The target is a DUF3219 domain-containing protein from Planococcus, and the binder is a nanobody. Residues are counted straight along each chain, not by an antibody numbering scheme.

Target: MSEIIQLNGRRIETDQLELRSLADGRRQISCDFKVTSDAYHDIAVLLYEMNFRVALPAKDQEFDAVISNYFTDTTNLYKGNEVADYHLELTELAST
Starting nanobody: QVQLVESVGGLVQPGDSLRLSCAASGPTDGIETWAWFRQVPGKEREFVSHINLLGQTLYADSVEGRFTISRDSAKRTVYLQMNTLAPEDTAAYYCAASRRAFYGNVDESMFDSWGQGTLVTVSS

The two are predicted to dock like this:
Amino acid sequence: MSEIIQLNGRRIETDQLELRSLADGRRQISCDFKVTSDAYHDIAVLLYEMNFRVALPAKDQEFDAVISNYFTDTTNLYKGNEVADYHLELTELAST
Amino acid sequence: QVQLVESVGGLVQPGDSLRLSCAASGPTDGIETWAWFRQVPGKEREFVSHINLLGQTLYADSVEGRFTISRDSAKRTVYLQMNTLAPEDTAAYYCAASRRAFYGNVDESMFDSWGQGTLVTVSS
């Protein structure tokens, strides 16, 4: 099912978004999304930021998080006219 | 076929430094992430460090602060600077490359190409 995640206001349409609580109470997000060759640069800039104000409008959740894990498939987006699958995991930043 | 060739390792004393290099050849244009792994005889191969095209780096806890991964795109070479070496660092060191971009948890199956390994021995 698709769901929107917002990372510093940037809207990304995702698949298989899960929100869960870790043992220490921090929230963790896992999601998948597609990236086109045209969007590759913008997504690379976003991933470089590492830290985000995350919003999940469908779940009424908003919090600060850091990328804890991501990976892509092997599609070479530099070739143009390609679409790659990205997996992203975000972990809520510990307060204080 | 991407080929990865590690530099010659060596025998060093505790506290010494050693720099390993890994030169890539062949169709390297699709490589997104590079890593170093190591294997002590009789144990599972373990992650040491990775670096991706964005310059994001990650280190195993056992080497953080002592080892540094870096990359020279013009030479298609990845380096591992190993400082403050200890006998526990004795292992075969492997360079690996992946067409996947990633950061964080490392699975060996994510890597498409592997070097043959180079032995680093830190005397006890």

Nothing here was measured in a lab: the structures are modelled, and each effect is called from how well a structure prediction model rates the interface.

## Round 1: A101P

Ala101 sits in the nanobody's CDR3 loop. Its backbone pairs with the backbone of the target's Thr72 and also hydrogen-bonds to Thr72. The replacement puts proline there.

A101P is predicted to be very harmful, so the starting design remains the parent. The model no longer places the nanobody with confidence, leaving no new contacts to read. A likely reason is that proline has no backbone N-H and a restricted backbone, which suits a backbone-paired position poorly.

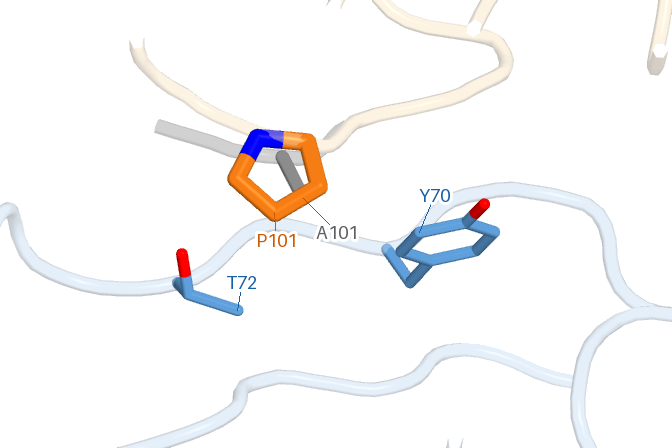
Close-up of A101P with the target's Tyr70 and Thr72; the old side chain is gray, the new one orange and the target's residues blue. The close-ups each come from a single predicted structure, whose polar contacts are dashed; only those that persist from model to model count as bonds in the text.

## Round 2: E32K

Glu32 is in CDR1, with only marginal contact to the target's Tyr40 and Tyr78. The replacement is lysine, which swaps a negative charge for a positive one.

This one is predicted to be helpful, and E32K is carried forward in the new parent. Lys32 now hydrogen-bonds to the backbone of the target's Thr75. Meanwhile, the nanobody's Leu54 loses its contacts with the target's Leu47 and Tyr48. The new polar contact may outweigh that loss.

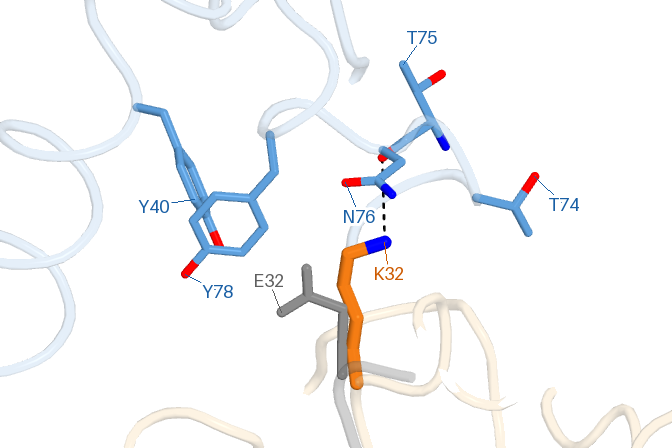
Close-up of E32K with the target's Tyr40, Thr74, Thr75, Asn76 and Tyr78.

## Round 3: D29E and A101L

Two replacements come together. Asp29, in CDR1, lies at the edge of the interface near the target's Asn76. Ala101, in CDR3, has the backbone bonds to Thr72 described above, but its small side chain adds no contact of its own.

The pair is predicted to be helpful, and both replacements join the parent. Leu101 keeps the backbone bonds to Thr72 and now rests against the target's Tyr70. Glu29 makes no steady contact, and Lys32 loses its hydrogen bond to Thr75. The larger hydrophobic side chain at 101 is a plausible source of the gain, but this round can't separate it from D29E.

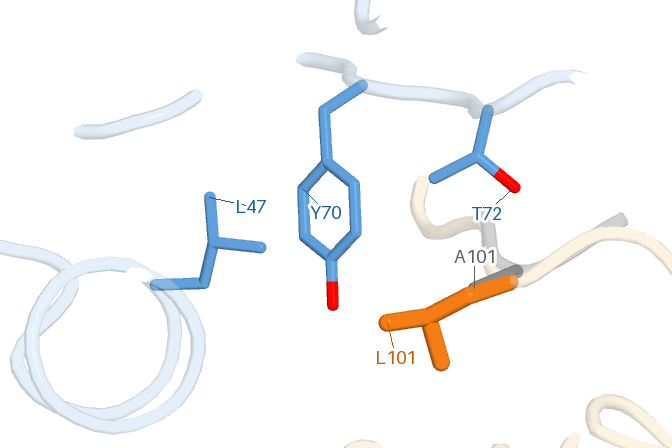
Close-up of A101L with the target's Leu47, Tyr70 and Thr72.

## Round 4: Y103A

Tyr103, in CDR3, lies against the target's Met50 and Tyr70, and its backbone pairs with that of Tyr70. Alanine keeps a backbone but removes nearly all of the side chain.

The model expects Y103A to be severely harmful, and the parent is unchanged. It finds no reliable placement for this variant. The loss of a large aromatic side chain probably matters here, since alanine can't fill the same space.

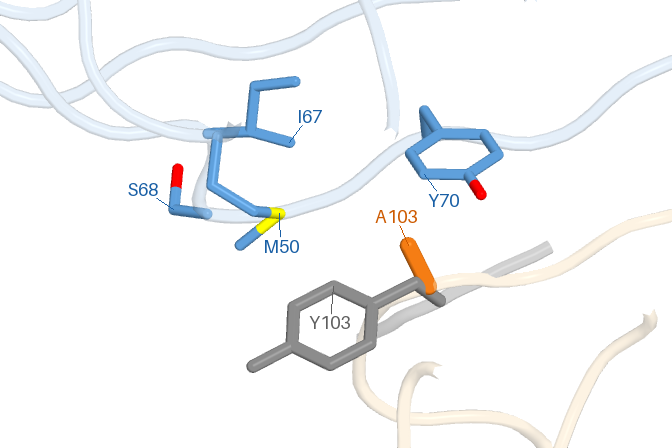
Close-up of Y103A, laid onto the earlier design's pose, with the target's Met50, Ile67, Ser68 and Tyr70.

## Round 5: N105T

Asn105, further along CDR3, uses its backbone to hydrogen-bond to the target's Asn69. The replacement is threonine, another uncharged polar residue.

N105T is predicted to be harmless, with no real change either way, so the parent keeps Asn105. Thr105 makes the same backbone hydrogen bond to Asn69. That fits a contact that doesn't come from the side chain.

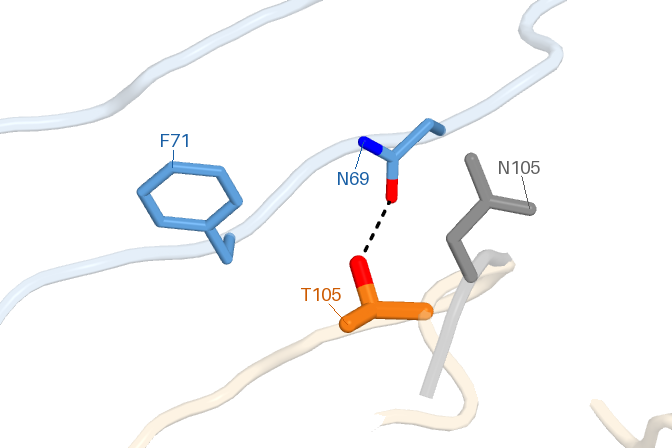
Close-up of N105T with the target's Asn69 and Phe71.

## Round 6: G104N

Gly104 lies between those two CDR3 positions and only grazes the target's Ser68 and Asn69. Asparagine gives it a polar side chain.

Despite the added chemistry, the change is predicted to be harmful, and Gly104 stays in the parent. Asn104 does gain a hydrogen bond to the backbone of Ser68, but the neighbouring Asn105 loses its backbone bond to Asn69. The bulkier residue may disturb the loop enough to cancel its own new contact.

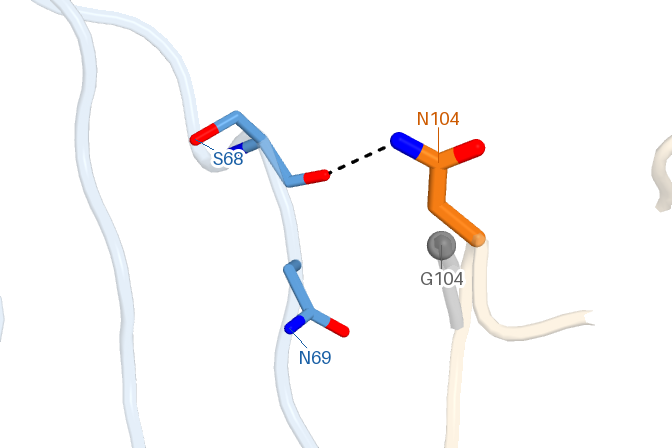
Close-up of G104N with the target's Ser68 and Asn69.

## Round 7: L54F

Leu54 is in CDR2. In the current parent it sits close to the target's Ala44, Leu47, Tyr48 and Tyr70 without firm contact. Phenylalanine is larger and aromatic.

L54F is predicted to be harmful, so leucine is retained. Phe54 actually makes firmer contact with Ala44 and Leu47. The contacts therefore don't explain the result, though the extra bulk may fit at some cost.

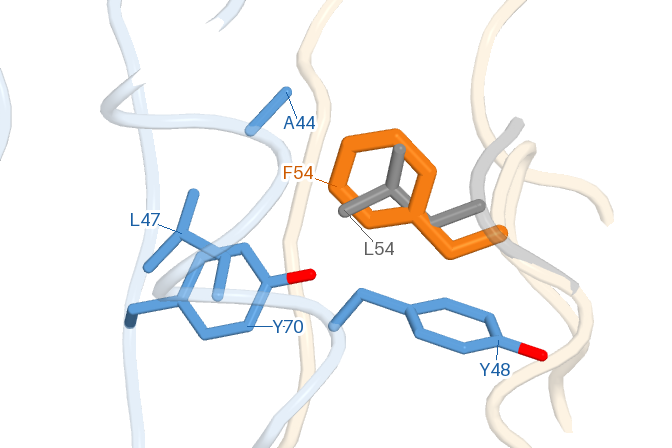
Close-up of L54F with the target's Ala44, Leu47, Tyr48 and Tyr70.

## Round 8: F102R

Phe102, in CDR3, meets the target's Phe71, one aromatic ring near another. The replacement is arginine, long and positively charged.

The prediction is harmful, and the parent keeps Phe102. Arg102 still touches Phe71, and Lys32, Leu54 and Leu101 each pick up a contact elsewhere. However, Arg100 loses Thr74 and Met110 loses Phe71. A charged side chain is probably a poorer partner for the hydrophobic Phe71.

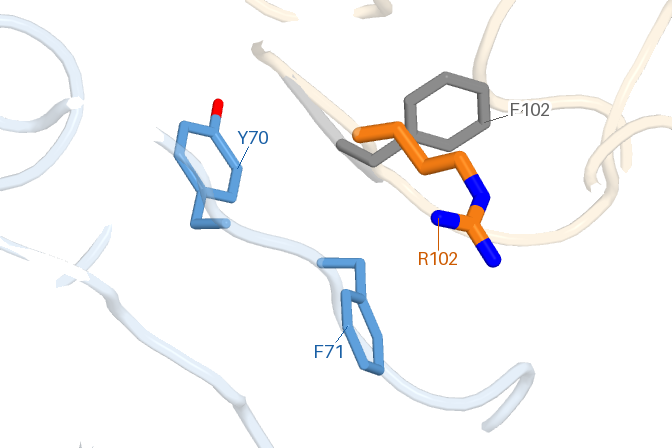
Close-up of F102R with the target's Tyr70 and Phe71.

## Round 9: L101D

Leu101 now touches the target's Tyr70 with its side chain, while its backbone bonds to Thr72. Aspartate is shorter and negatively charged.

L101D is predicted to be very harmful and is not carried forward. The backbone bonds to Thr72 survive, and Asp101 even hydrogen-bonds to Tyr70. Around it, though, Arg100 loses Thr74 and Asn105 loses its bond to Asn69. Exchanging a hydrophobic side chain for a charged one beside Tyr70 is the likely problem.

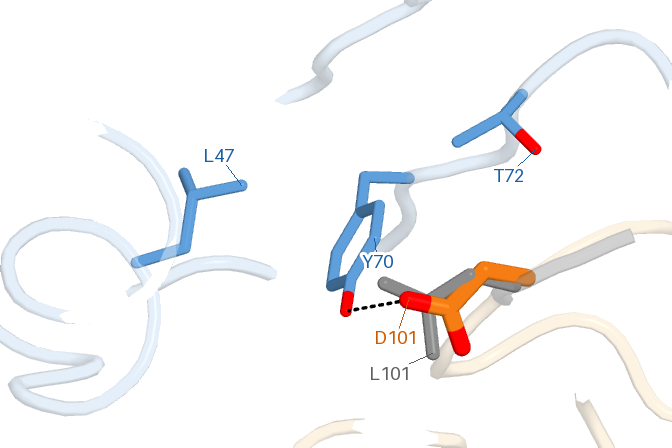
Close-up of L101D with the target's Leu47, Tyr70 and Thr72.

## Round 10: Y103D

Tyr103 is replaced again, this time by aspartate. The parent's tyrosine still covers the target's Met50 and Tyr70 and pairs with Tyr70 through its backbone.

Y103D is predicted to be strongly harmful, and Tyr103 remains. As with alanine, the model can't settle on a placement. Aspartate is also much smaller than tyrosine and lacks its ring, and it adds a charge near hydrophobic Met50.

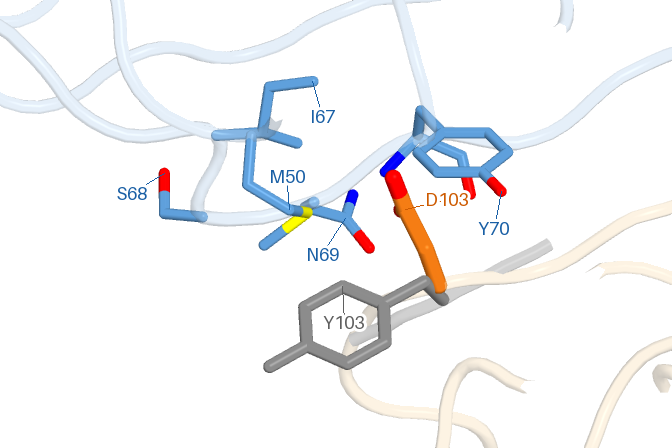
Close-up of Y103D, laid onto the earlier design's pose, with the target's Met50, Ile67, Ser68, Asn69 and Tyr70.

## Round 11: L101N

Position 101 is tried with asparagine, which is polar but uncharged. It would replace the leucine that touches Tyr70.

The change is predicted to be harmful, though less so than aspartate, and the parent holds on to Leu101. Asn101 keeps both backbone bonds to Thr72 but loses the side-chain contact with Tyr70. This again suggests that a hydrophobic side chain is useful here, beyond the backbone bonds.

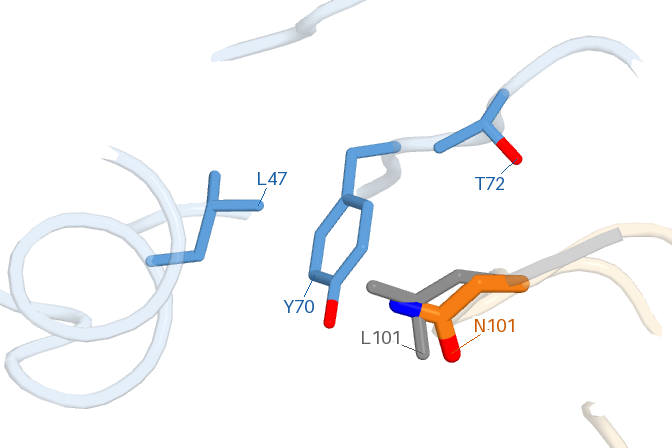
Close-up of L101N with the target's Leu47, Tyr70 and Thr72.

## Round 12: Q56M and N105Y

Gln56, in CDR2, hydrogen-bonds to the backbone of the target's Leu47 and to Tyr70, which it also touches more broadly. It becomes methionine. At the same time, Asn105, with its backbone bond to Asn69, becomes tyrosine.

Together they are predicted to be very harmful, and neither is kept. Met56 touches Tyr48, Met50 and Tyr70 but has no hydrogen bonds. Tyr105 bonds to Asn69 and reaches Tyr70 and Phe71. More contact doesn't help here, and the round can't show which replacement does the damage.

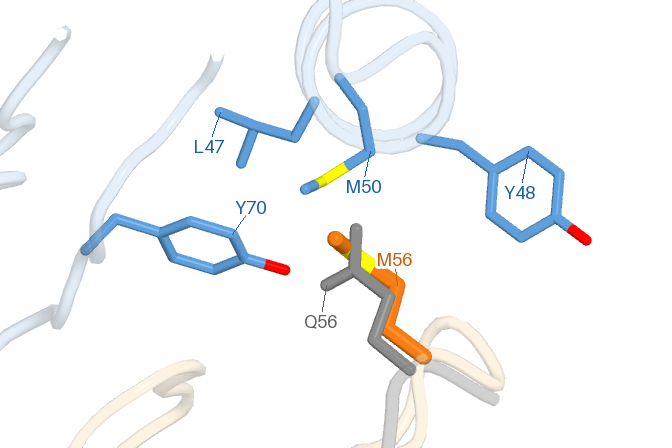
Close-up of Q56M with the target's Leu47, Tyr48, Met50 and Tyr70.

## Round 13: K32V and M110L

Lys32 in CDR1 hovers near the target's Thr74, Thr75 and Asn76, while Met110 in CDR3 touches Phe71. They become valine and leucine.

This pair is predicted to be severely harmful, so the parent keeps Lys32 and Met110. Neither new residue holds a steady contact, and Asn105 loses its bond to Asn69. Losing Met110's contact with Phe71, losing the lysine's charge, or both could be responsible.

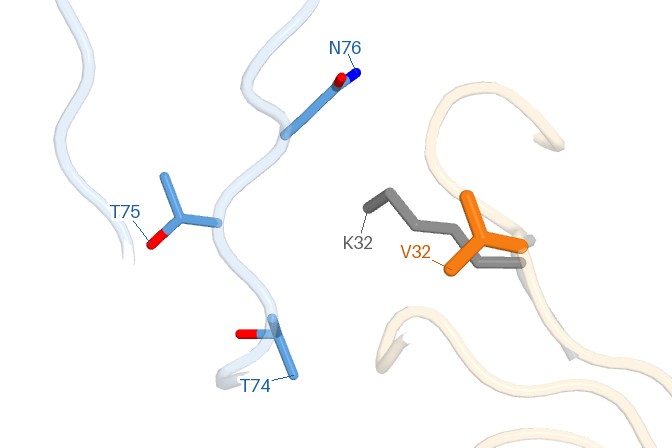
Close-up of K32V with the target's Thr74, Thr75 and Asn76.

## Round 14: F102M

Phe102 is revisited with methionine, which is hydrophobic like phenylalanine but flexible and not aromatic. The parent's side chain rests on Phe71.

F102M is predicted to be helpful and enters the parent. Met102 touches the same Phe71, so the listed contacts don't explain the gain. A flexible side chain may simply fit better.

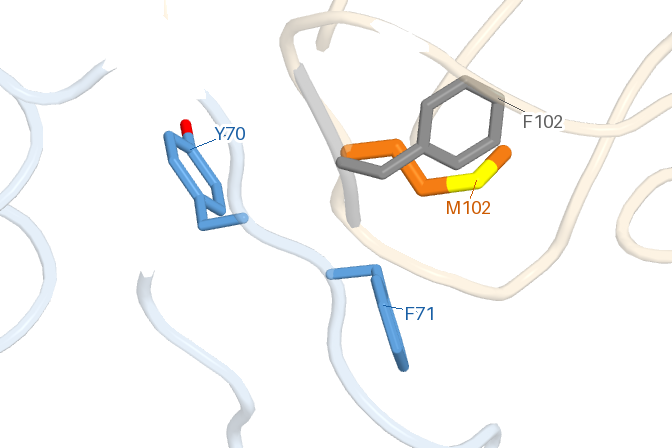
Close-up of F102M with the target's Tyr70 and Phe71.

## Round 15: R99D

Arg99, near the start of CDR3, touches the target's Thr74. Aspartate reverses its charge.

The model rates R99D as harmful, and Arg99 stays. Asp99 still reaches Thr74, and Tyr103 gains contact with Ser68, so contacts alone don't account for the drop. The reversed charge may be unwelcome near the target's Asp73, next to Thr74 in sequence.

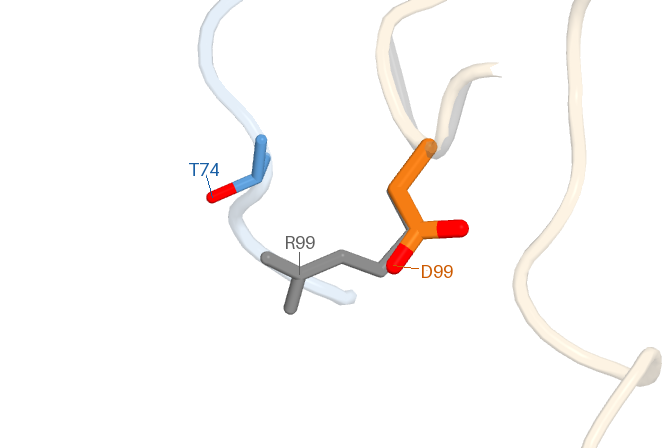
Close-up of R99D with the target's Thr74.

## Round 16: Q56V

Gln56 is changed alone, to valine. It would give up the hydrogen bonds to Leu47's backbone and Tyr70.

Q56V is predicted to be harmless, leaving matters about even, and the parent keeps glutamine. Val56 touches Tyr48, while Leu54 gains Ala44 and Leu47, and Tyr103 gains Ser68. These hydrophobic contacts may offset the lost hydrogen bonds.

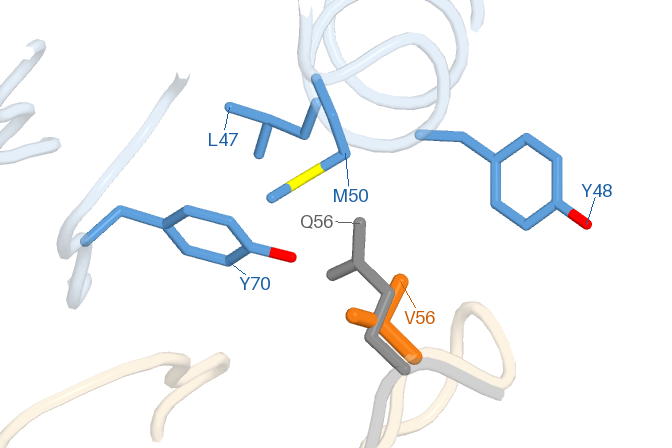
Close-up of Q56V with the target's Leu47, Tyr48, Met50 and Tyr70.

## The final design

The best design carries D29E, E32K, A101L and F102M, and is predicted to be far better than the start.

Final nanobody: QVQLVESVGGLVQPGDSLRLSCAASGPTEGIKTWAWFRQVPGKEREFVSHINLLGQTLYADSVEGRFTISRDSAKRTVYLQMNTLAPEDTAAYYCAASRRLMYGNVDESMFDSWGQGTLVTVSS

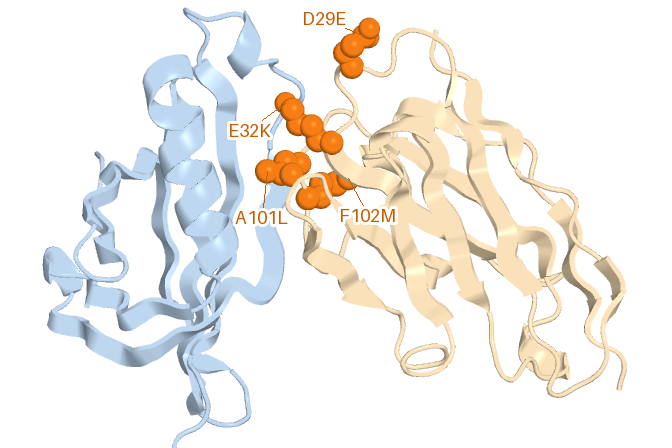
The whole final complex, with the target pale blue, the nanobody pale orange and the side chains that differ from the start as orange spheres.

## What this target wants from a binder

The predictions favor a CDR3 loop that pairs with the target's strand from Asn69 to Thr72. Position 103 needs its large aromatic tyrosine; alanine and aspartate both fail badly. Position 101 needs a free backbone and appears to want a hydrophobic side chain against Tyr70, so avoid proline, aspartate and asparagine. Position 102 favors an uncharged, hydrophobic side chain facing Phe71, with methionine ahead of phenylalanine and arginine behind both.

Glycine is preferred at 104, leucine over phenylalanine at 54, and arginine over aspartate at 99. At 32, lysine beats glutamate, while the case against valine is clouded by M110L. Positions 56 and 105 tolerate valine and threonine respectively, but their joint change to methionine and tyrosine should be avoided. D29E was never tested alone, so its value remains open. Above all, extra contacts are no guarantee of a better predicted interface.